The starting design is a 93-residue minibinder that lays its first and fourth helices against a largely helical face of urease subunit gamma from Yersinia rohdei.

Target sequence: MQLTPREVEKLMIYTLSDVAFKRKARGLKLNYPEAVSIITVTALEGARDGKSLEDVMKEASKVLTKDDVMEGVADLIPNVQVEAIFTDGSRLVTVHDPIK

Starting binder sequence: SDLEEYFKILATMAKLAVIMGGKFSKEDEEAFEEAERAVEEYERNGGSPELERKARRLQIKAARIILRIAKKIGSKIMQAIAESLLDLLKAEQ

Backbone model:
């Protein structure tokens, strides 16, 4: 397999989000890396789906609530920054205060 | 099935661990082969509870191998994946 280090990290982030979504579907609380992975992947997939930067930011800030995460996790994530590929090129997505 | 999906994650993590310099012993490789065969048997034979329990136990063993290697190579995200998967495999449904 001939993946760059960045491609390996991205694959692992997607893998972690897959497991995290399975946990969320069972009603289990998410820890810090699980929550970040879901927010990150929601932004990446939204951009690939052709959504605008504004729509991606809104959707990524709605995918998790405080009830979805362990106590204190929301406070550990003041923002999530993701470099995502939109139809018009690569852009930095900043999701401010993504867990309410 | 969920068990087939879990093994695909484990197999992917094993491949990535090797790329990142992780080392698998012969015993580690055998554990993954056993887990794979157990999942195949579960799928082939209609998913009996007995086969499900066997596959879960073997996948837990494989996930612990991934966790050990992830700690050794210093990959916090691979460690998080292994820990999250272990929680899912150990949860009763």
């Amino acid at each position: 397999m001939q993946l760059t280090p960045r491609e390996v990290e991205k694959l692992m982030i997607y893998t972690l989000s897959d497991v995290a979504f399975k946990r969320k579907a069972r009603g289990l609380k998410l820890n810090y890396p699980e929550a970040v992975s879901i927010i990150t992947v929601t932004a990446l997939e939204g951009a690939r789906d052709g959504k605008s930067l504004e729509d991606v930011m809104k959707e990524a800030s709605k995918v998790l609530t405080k009830d979805d995460v362990m106590e204190g996790v929301a406070d550990l994530i003041p923002n999530v920054q993701v470099e995502a590929i939109f139809t018009d090129g690569s852009r930095l997505v900043t999701v401010h205060d993504p867990i309410k | 099935s969920d068990l087939e999906e879990y093994f695909k994650i484990l197999a992917t993590m094993a491949k990535l661990a090797v790329i990142m310099g992780g080392k698998f012993s012969k015993e580690d490789e055998e554990a993954f082969e056993e887990a794979e065969r157990a999942v195949e048997e579960y799928e082939r034979n209609g998913g009996s509870p007995e086969l499900e329990r066997k596959a879960r136990r073997l996948q837990i063993k494989a996930a612990r191998i991934i966790l050990r290697i992830a700690k050794k190579i210093g990959s916090k995200i691979m460690q998080a994946i292994a820990e999250s998967l272990l929680d899912l495999l150990k949860a009763e449904q």

At the center, binder Met20, Ile77, Met78 and Ile81 gather around target Met12. Toward one end, binder Ile19 rests on target Met1. Toward the other, binder Glu5, Tyr6, Asp87 and Leu88 meet a basic patch made of target Lys22, Arg23 and Arg26.

All structures and outcomes here are computed predictions, with no binding measurements behind them. Each variant adds a mutation to the best design so far and is compared with it.

What does p.Gln93Tyr do at the binder's C-terminus?

Result: The ranking is essentially unchanged, and the mutation is not kept. Gln93 only grazes target Arg26, and tyrosine finds no lasting partner, so this position seems to contribute little. Elsewhere, binder Met13 gains contact with target Met12.

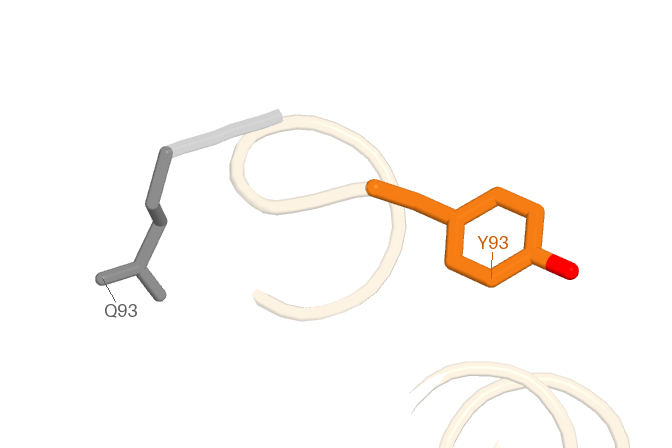
The p.Gln93Tyr site, with the old binder laid onto the new pose, shows the old side chain in gray and the new in orange, with no target residue (blue in other close-ups) near enough to draw. In every panel, a dashed line is a polar contact in that particular model; the description keeps to bonds found in a majority of the models.

How does p.Ile81Lys, on binder helix 4, fare?

Result: It ranks far worse. Ile81 sits against target Met12, Thr15 and Leu16, a mostly nonpolar surface where burying a charge is probably costly. The variant has no reliable pose, so its own contacts are unknown.

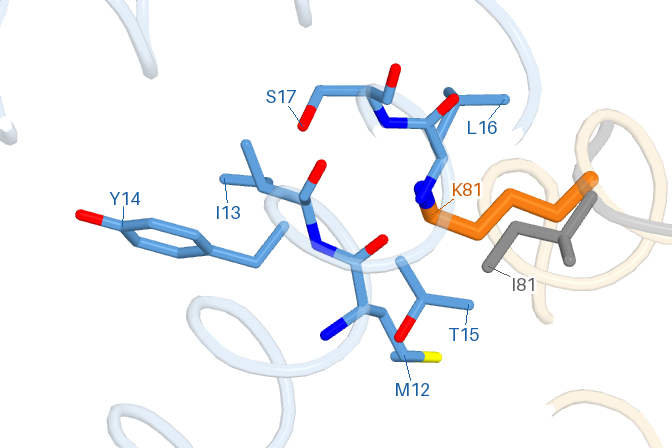
The p.Ile81Lys variant is laid onto the earlier pose beside target Met12, Thr15 and Leu16.

What happens with p.Leu88Tyr, farther along helix 4?

Result: The calculation strongly disfavors it. Leu88 lies against target Lys22, Arg23 and Arg26. A large, rigid ring may fit poorly among those long side chains, although the variant cannot be placed confidently enough to check.

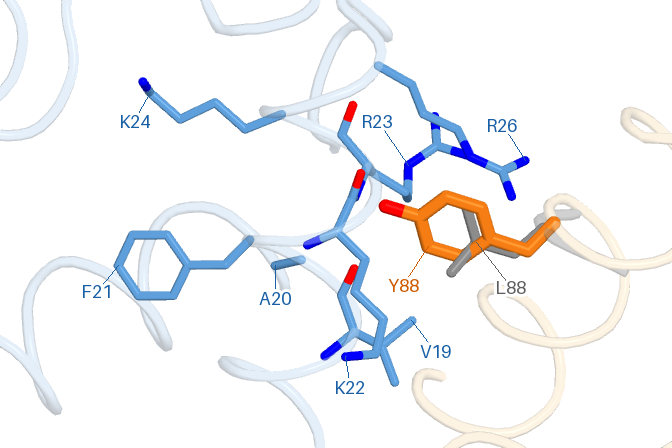
The p.Leu88Tyr variant is overlaid on the earlier pose near target Lys22, Arg23 and Arg26.

What follows when p.Asp87Tyr replaces the neighboring acid with a ring?

Result: Predicted binding is weaker. Asp87 forms a salt bridge with target Arg23, whereas tyrosine merely brushes that residue. Losing the charge pair is the likely cost.

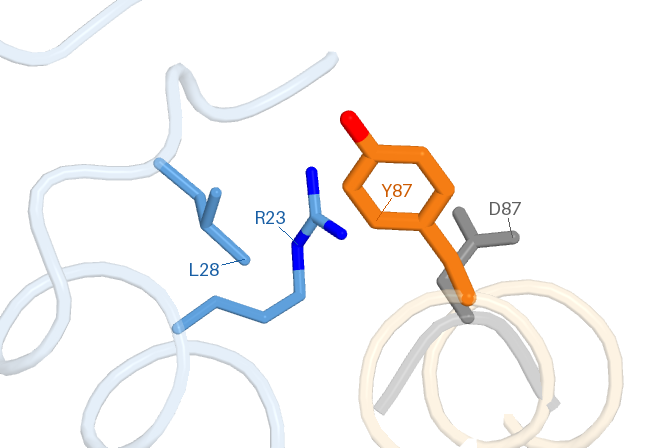
The p.Asp87Tyr site is shown with target Arg23 and Leu28.

How does p.Ile77Phe affect the other end of helix 4's contact surface?

Result: The variant ranks lower. Both side chains touch target Met12 and Ile13, so the contacts alone do not explain the drop. Branched isoleucine may match the surface better than a flat ring.

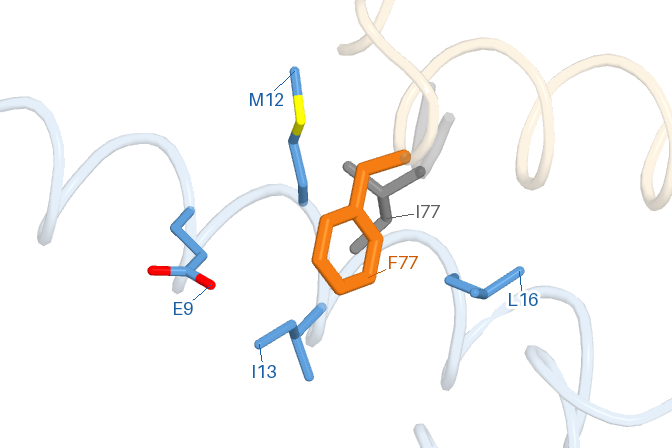
Target Glu9, Met12, Ile13 and Leu16 are drawn around p.Ile77Phe.

And what about p.Met20Phe, on binder helix 1?

Result: This mutation is predicted to be harmful. Phenylalanine keeps methionine's contacts with target Val8 and Met12, but binder Met78 loses its hold on target Met12. The stiffer side chain may disturb the packing that these residues share.

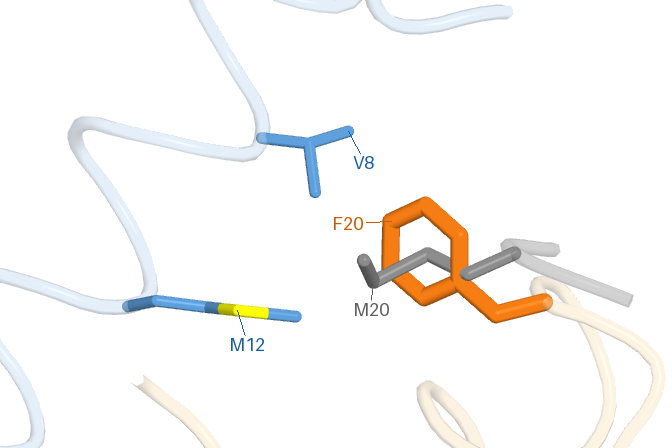
The p.Met20Phe site appears with target Val8 and Met12.

What is the effect of placing a positive charge on helix 4 with p.Leu88Lys?

Result: Predicted binding is much weaker. No dependable pose emerges, but leucine's partners, target Lys22, Arg23 and Arg26, are all positively charged. Repulsion is a reasonable inference.

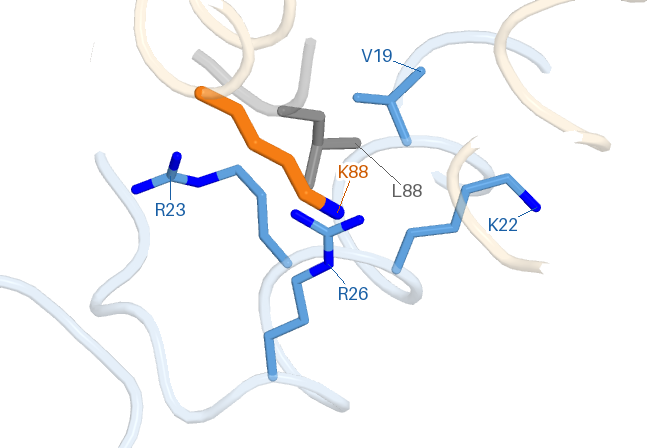
The p.Leu88Lys variant is laid onto the earlier pose with target Val19, Lys22, Arg23 and Arg26.

Does lengthening a polar side chain on helix 4 with p.Ser84Gln matter?

Result: The variant ranks far lower. Ser84 fits against target Val19 and hydrogen bonds to target Glu34. Glutamine can also form hydrogen bonds but may be too long for this space; without a trustworthy pose, that remains tentative.

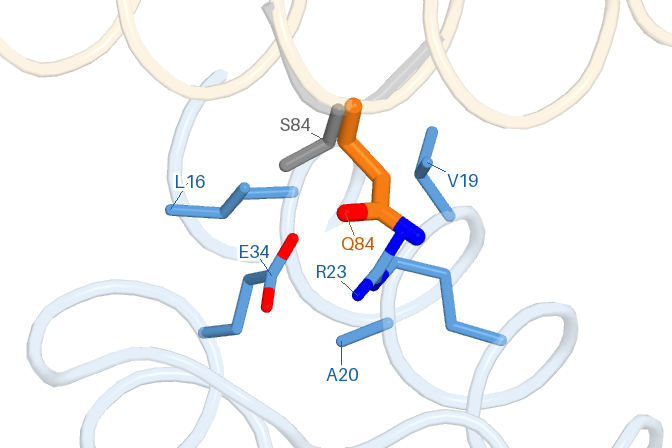
The p.Ser84Gln variant is overlaid on the earlier pose near target Leu16, Val19 and Glu34.

How does a small hydroxyl-bearing side chain do in p.Leu88Ser?

Result: It is predicted to be harmless but no better, so the starting design stays. Serine trades leucine's packing for hydrogen bonds to target Arg23 and Arg26, the latter involving backbone, while binder Leu85 gains contact with target Val19. These gains may offset the lost packing.

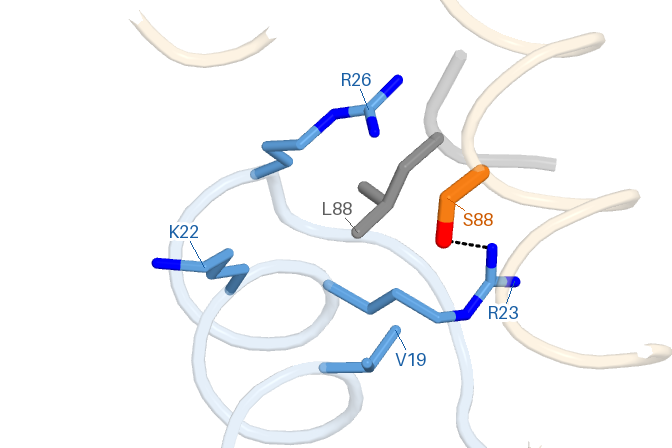
Target Val19, Lys22, Arg23 and Arg26 are drawn around p.Leu88Ser.

What does a negative charge at the same position, p.Leu88Glu, do?

Result: The calculation favors it, and this becomes the best design so far. Glu88 keeps leucine's packing against target Arg23 and forms salt bridges with both target Arg23 and Arg26. Binder Met13 also picks up target Met12. Charge complementarity probably explains why glutamate suits a site where lysine fares so poorly.

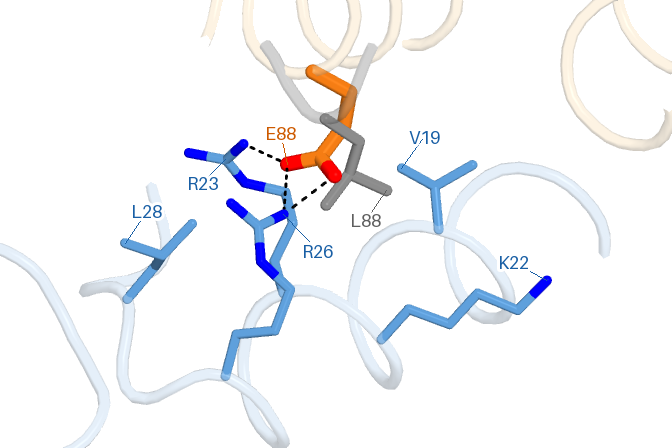
The p.Leu88Glu site is shown with target Lys22, Arg23 and Arg26.

With Glu88 carried forward, how does p.Ile19Gln on helix 1 compare?

Result: It ranks higher and is kept. In the Glu88 design, Ile19 has no stable contact with the target. Glutamine rests against target Gln2 and hydrogen bonds to the backbone of target Leu3. Loops often leave backbone groups available, and an amide can pair with them as a hydrocarbon cannot.

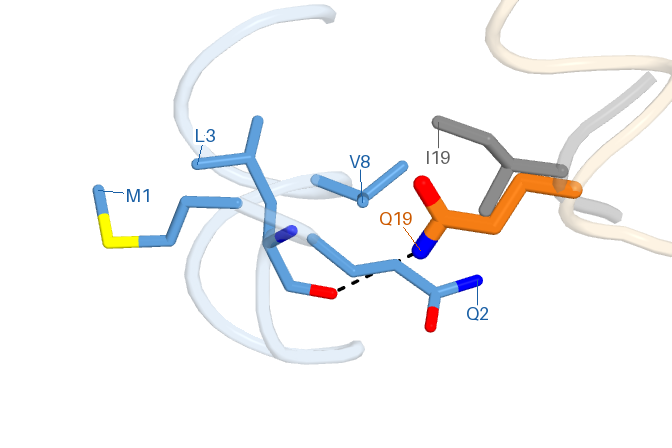
Target Met1, Gln2, Leu3 and Val8 are drawn around p.Ile19Gln.

In the binder that now carries Gln19 and Glu88, what comes of p.Ile81Val?

Result: The mutation is disfavored by the calculation. Isoleucine reaches target Met12, Thr15 and Leu16, while valine, one carbon smaller, retains only Leu16. Together with the lysine variant, this suggests that the position needs both nonpolar character and enough reach.

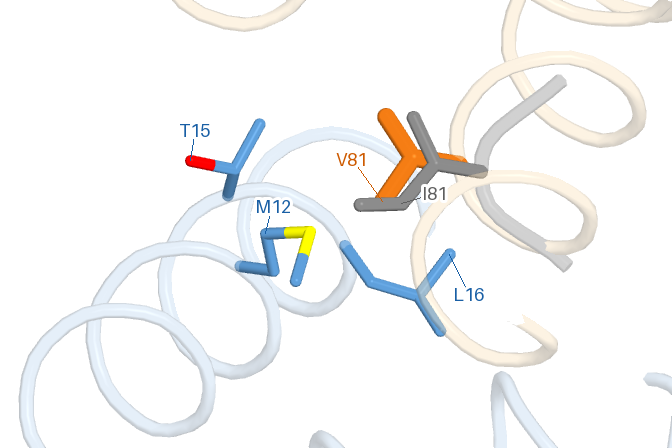
The p.Ile81Val site appears with target Met12, Thr15 and Leu16.

What if p.Gln19Leu puts a hydrocarbon back at that helix 1 position?

Result: The design ranks worse, so Gln19 stays. Leucine loses both the contact with target Gln2 and the bond to the backbone of target Leu3, although binder Ile77 gains target Leu16. Leucine, like isoleucine, cannot hydrogen bond through its side chain, which supports the amide as the useful feature.

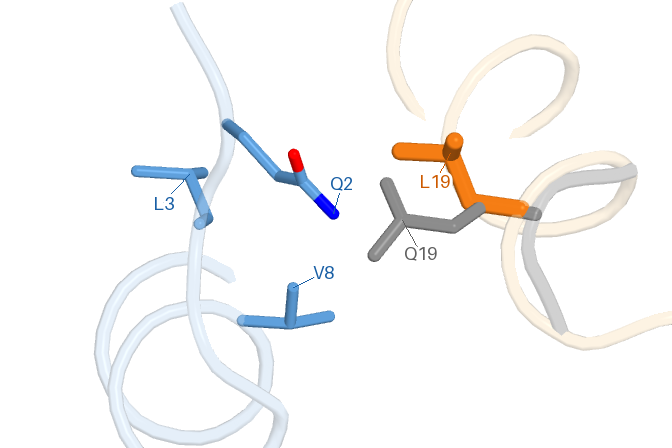
The p.Gln19Leu site is shown with target Gln2, Leu3 and Val8.

How does one nonpolar residue compare with another in p.Met78Leu, on helix 4?

Result: Leucine is predicted to be very harmful. Met78 presses on target Met12, which leucine hardly reaches. Binder Ile9 and Met13 also lose their respective contacts with target Thr15 and Met12, and packing shifts around binder Ser84 and Glu88. Methionine's longer, unbranched chain may help seat both helices.

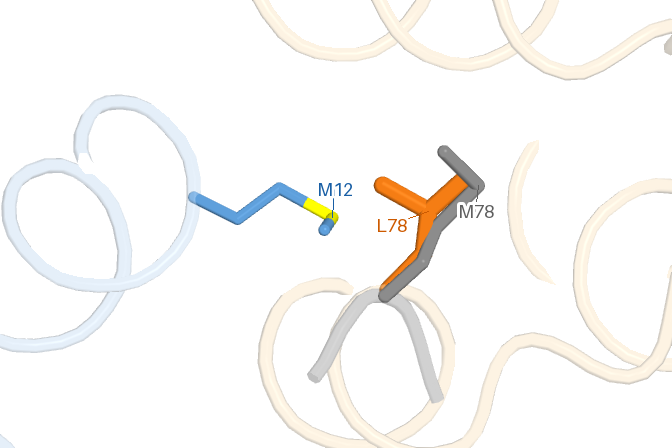
Target Met12 is drawn beside p.Met78Leu.

What does p.Lys15Phe do on helix 1?

Result: It ranks far worse. Binder Lys15 has no persistent target partner, while phenylalanine lies against target Met1 and Leu3. Binder Gln19 and Ser84 gain contacts too, but binder Ile9 loses target Thr15 and binder Met13 loses target Met12. Added contact at the edge may come at the expense of the center, though the contacts do not clearly account for so large a drop.

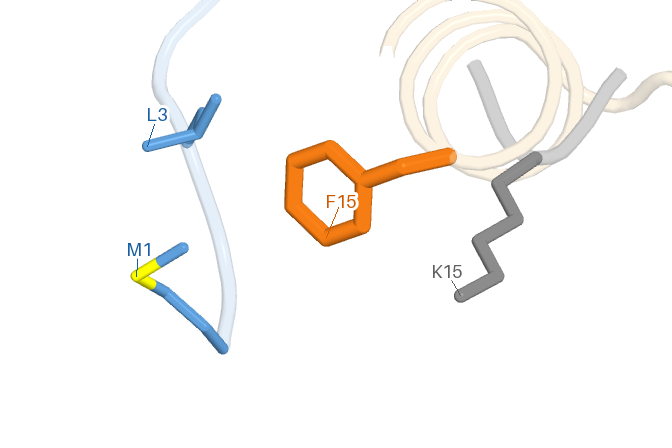
The p.Lys15Phe site appears with target Met1 and Leu3.

What happens when p.Leu16Val shortens the next side chain on helix 1?

Result: Predicted binding is about the same, and leucine is retained. Binder Leu16 nestles against target Val8 and Leu11, whereas valine only skims them and target Met1 and Met12. Binder Lys15 gains target Met1, and binder Gln19 loses its packing on target Gln2. Close packing seems less important here than at binder position 81.

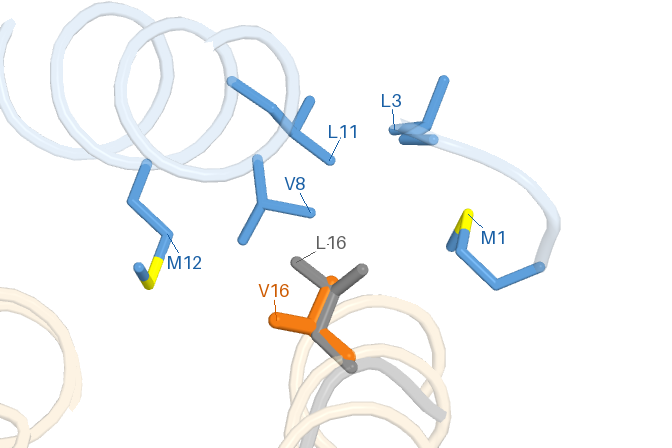
Target Met1, Leu3, Val8, Leu11 and Met12 are drawn around p.Leu16Val.

Does p.Glu5Asp, a shorter acid near the start of helix 1, make a difference?

Result: The ranking holds roughly level, and Glu5 remains. Either acid forms a salt bridge with target Lys22, whose flexible side chain can probably accommodate the difference in length.

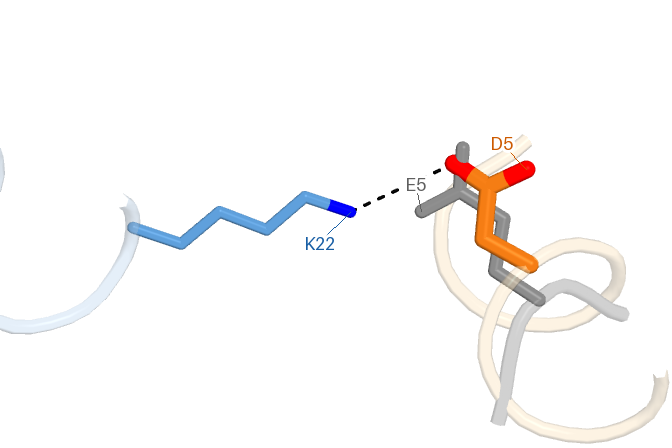
The p.Glu5Asp site is shown with target Lys22.

The best design overall carries p.Ile19Gln and p.Leu88Glu. It ranks far better than the starting design, and its interface is predicted with confidence.

Final binder sequence: SDLEEYFKILATMAKLAVQMGGKFSKEDEEAFEEAERAVEEYERNGGSPELERKARRLQIKAARIILRIAKKIGSKIMQAIAESLLDELKAEQ

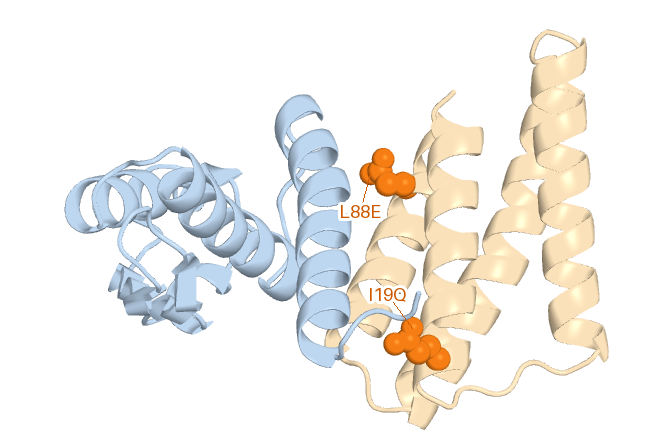
The whole final complex shows the target in pale blue and the binder in pale orange, with the side chains from p.Ile19Gln and p.Leu88Glu as orange spheres.

Against this target, the predictions favor a closely fitted nonpolar center with polar partners at either end. Binder Met20, Ile77, Met78 and Ile81 carry the center, around target Met12, and shape appears to matter as much as hydrophobicity. The preferred residues are flexible methionines at 20 and 78 and isoleucines at 77 and 81. Phenylalanine at 20 or 77, leucine at 78, and valine or lysine at 81 are best avoided.

Facing the target's basic patch, the predictions favor acids on the binder: glutamate at 88, aspartate at 87 and either at 5. Position 88 tolerates leucine or serine, but lysine and tyrosine are strongly disfavored. Nearby, binder position 84 prefers small serine, bonded to target Glu34, over longer glutamine. At the target's N-terminal loop, the predictions favor an amide at binder position 19 that can hydrogen bond to the backbone, and they disfavor a hydrocarbon there or phenylalanine at 15.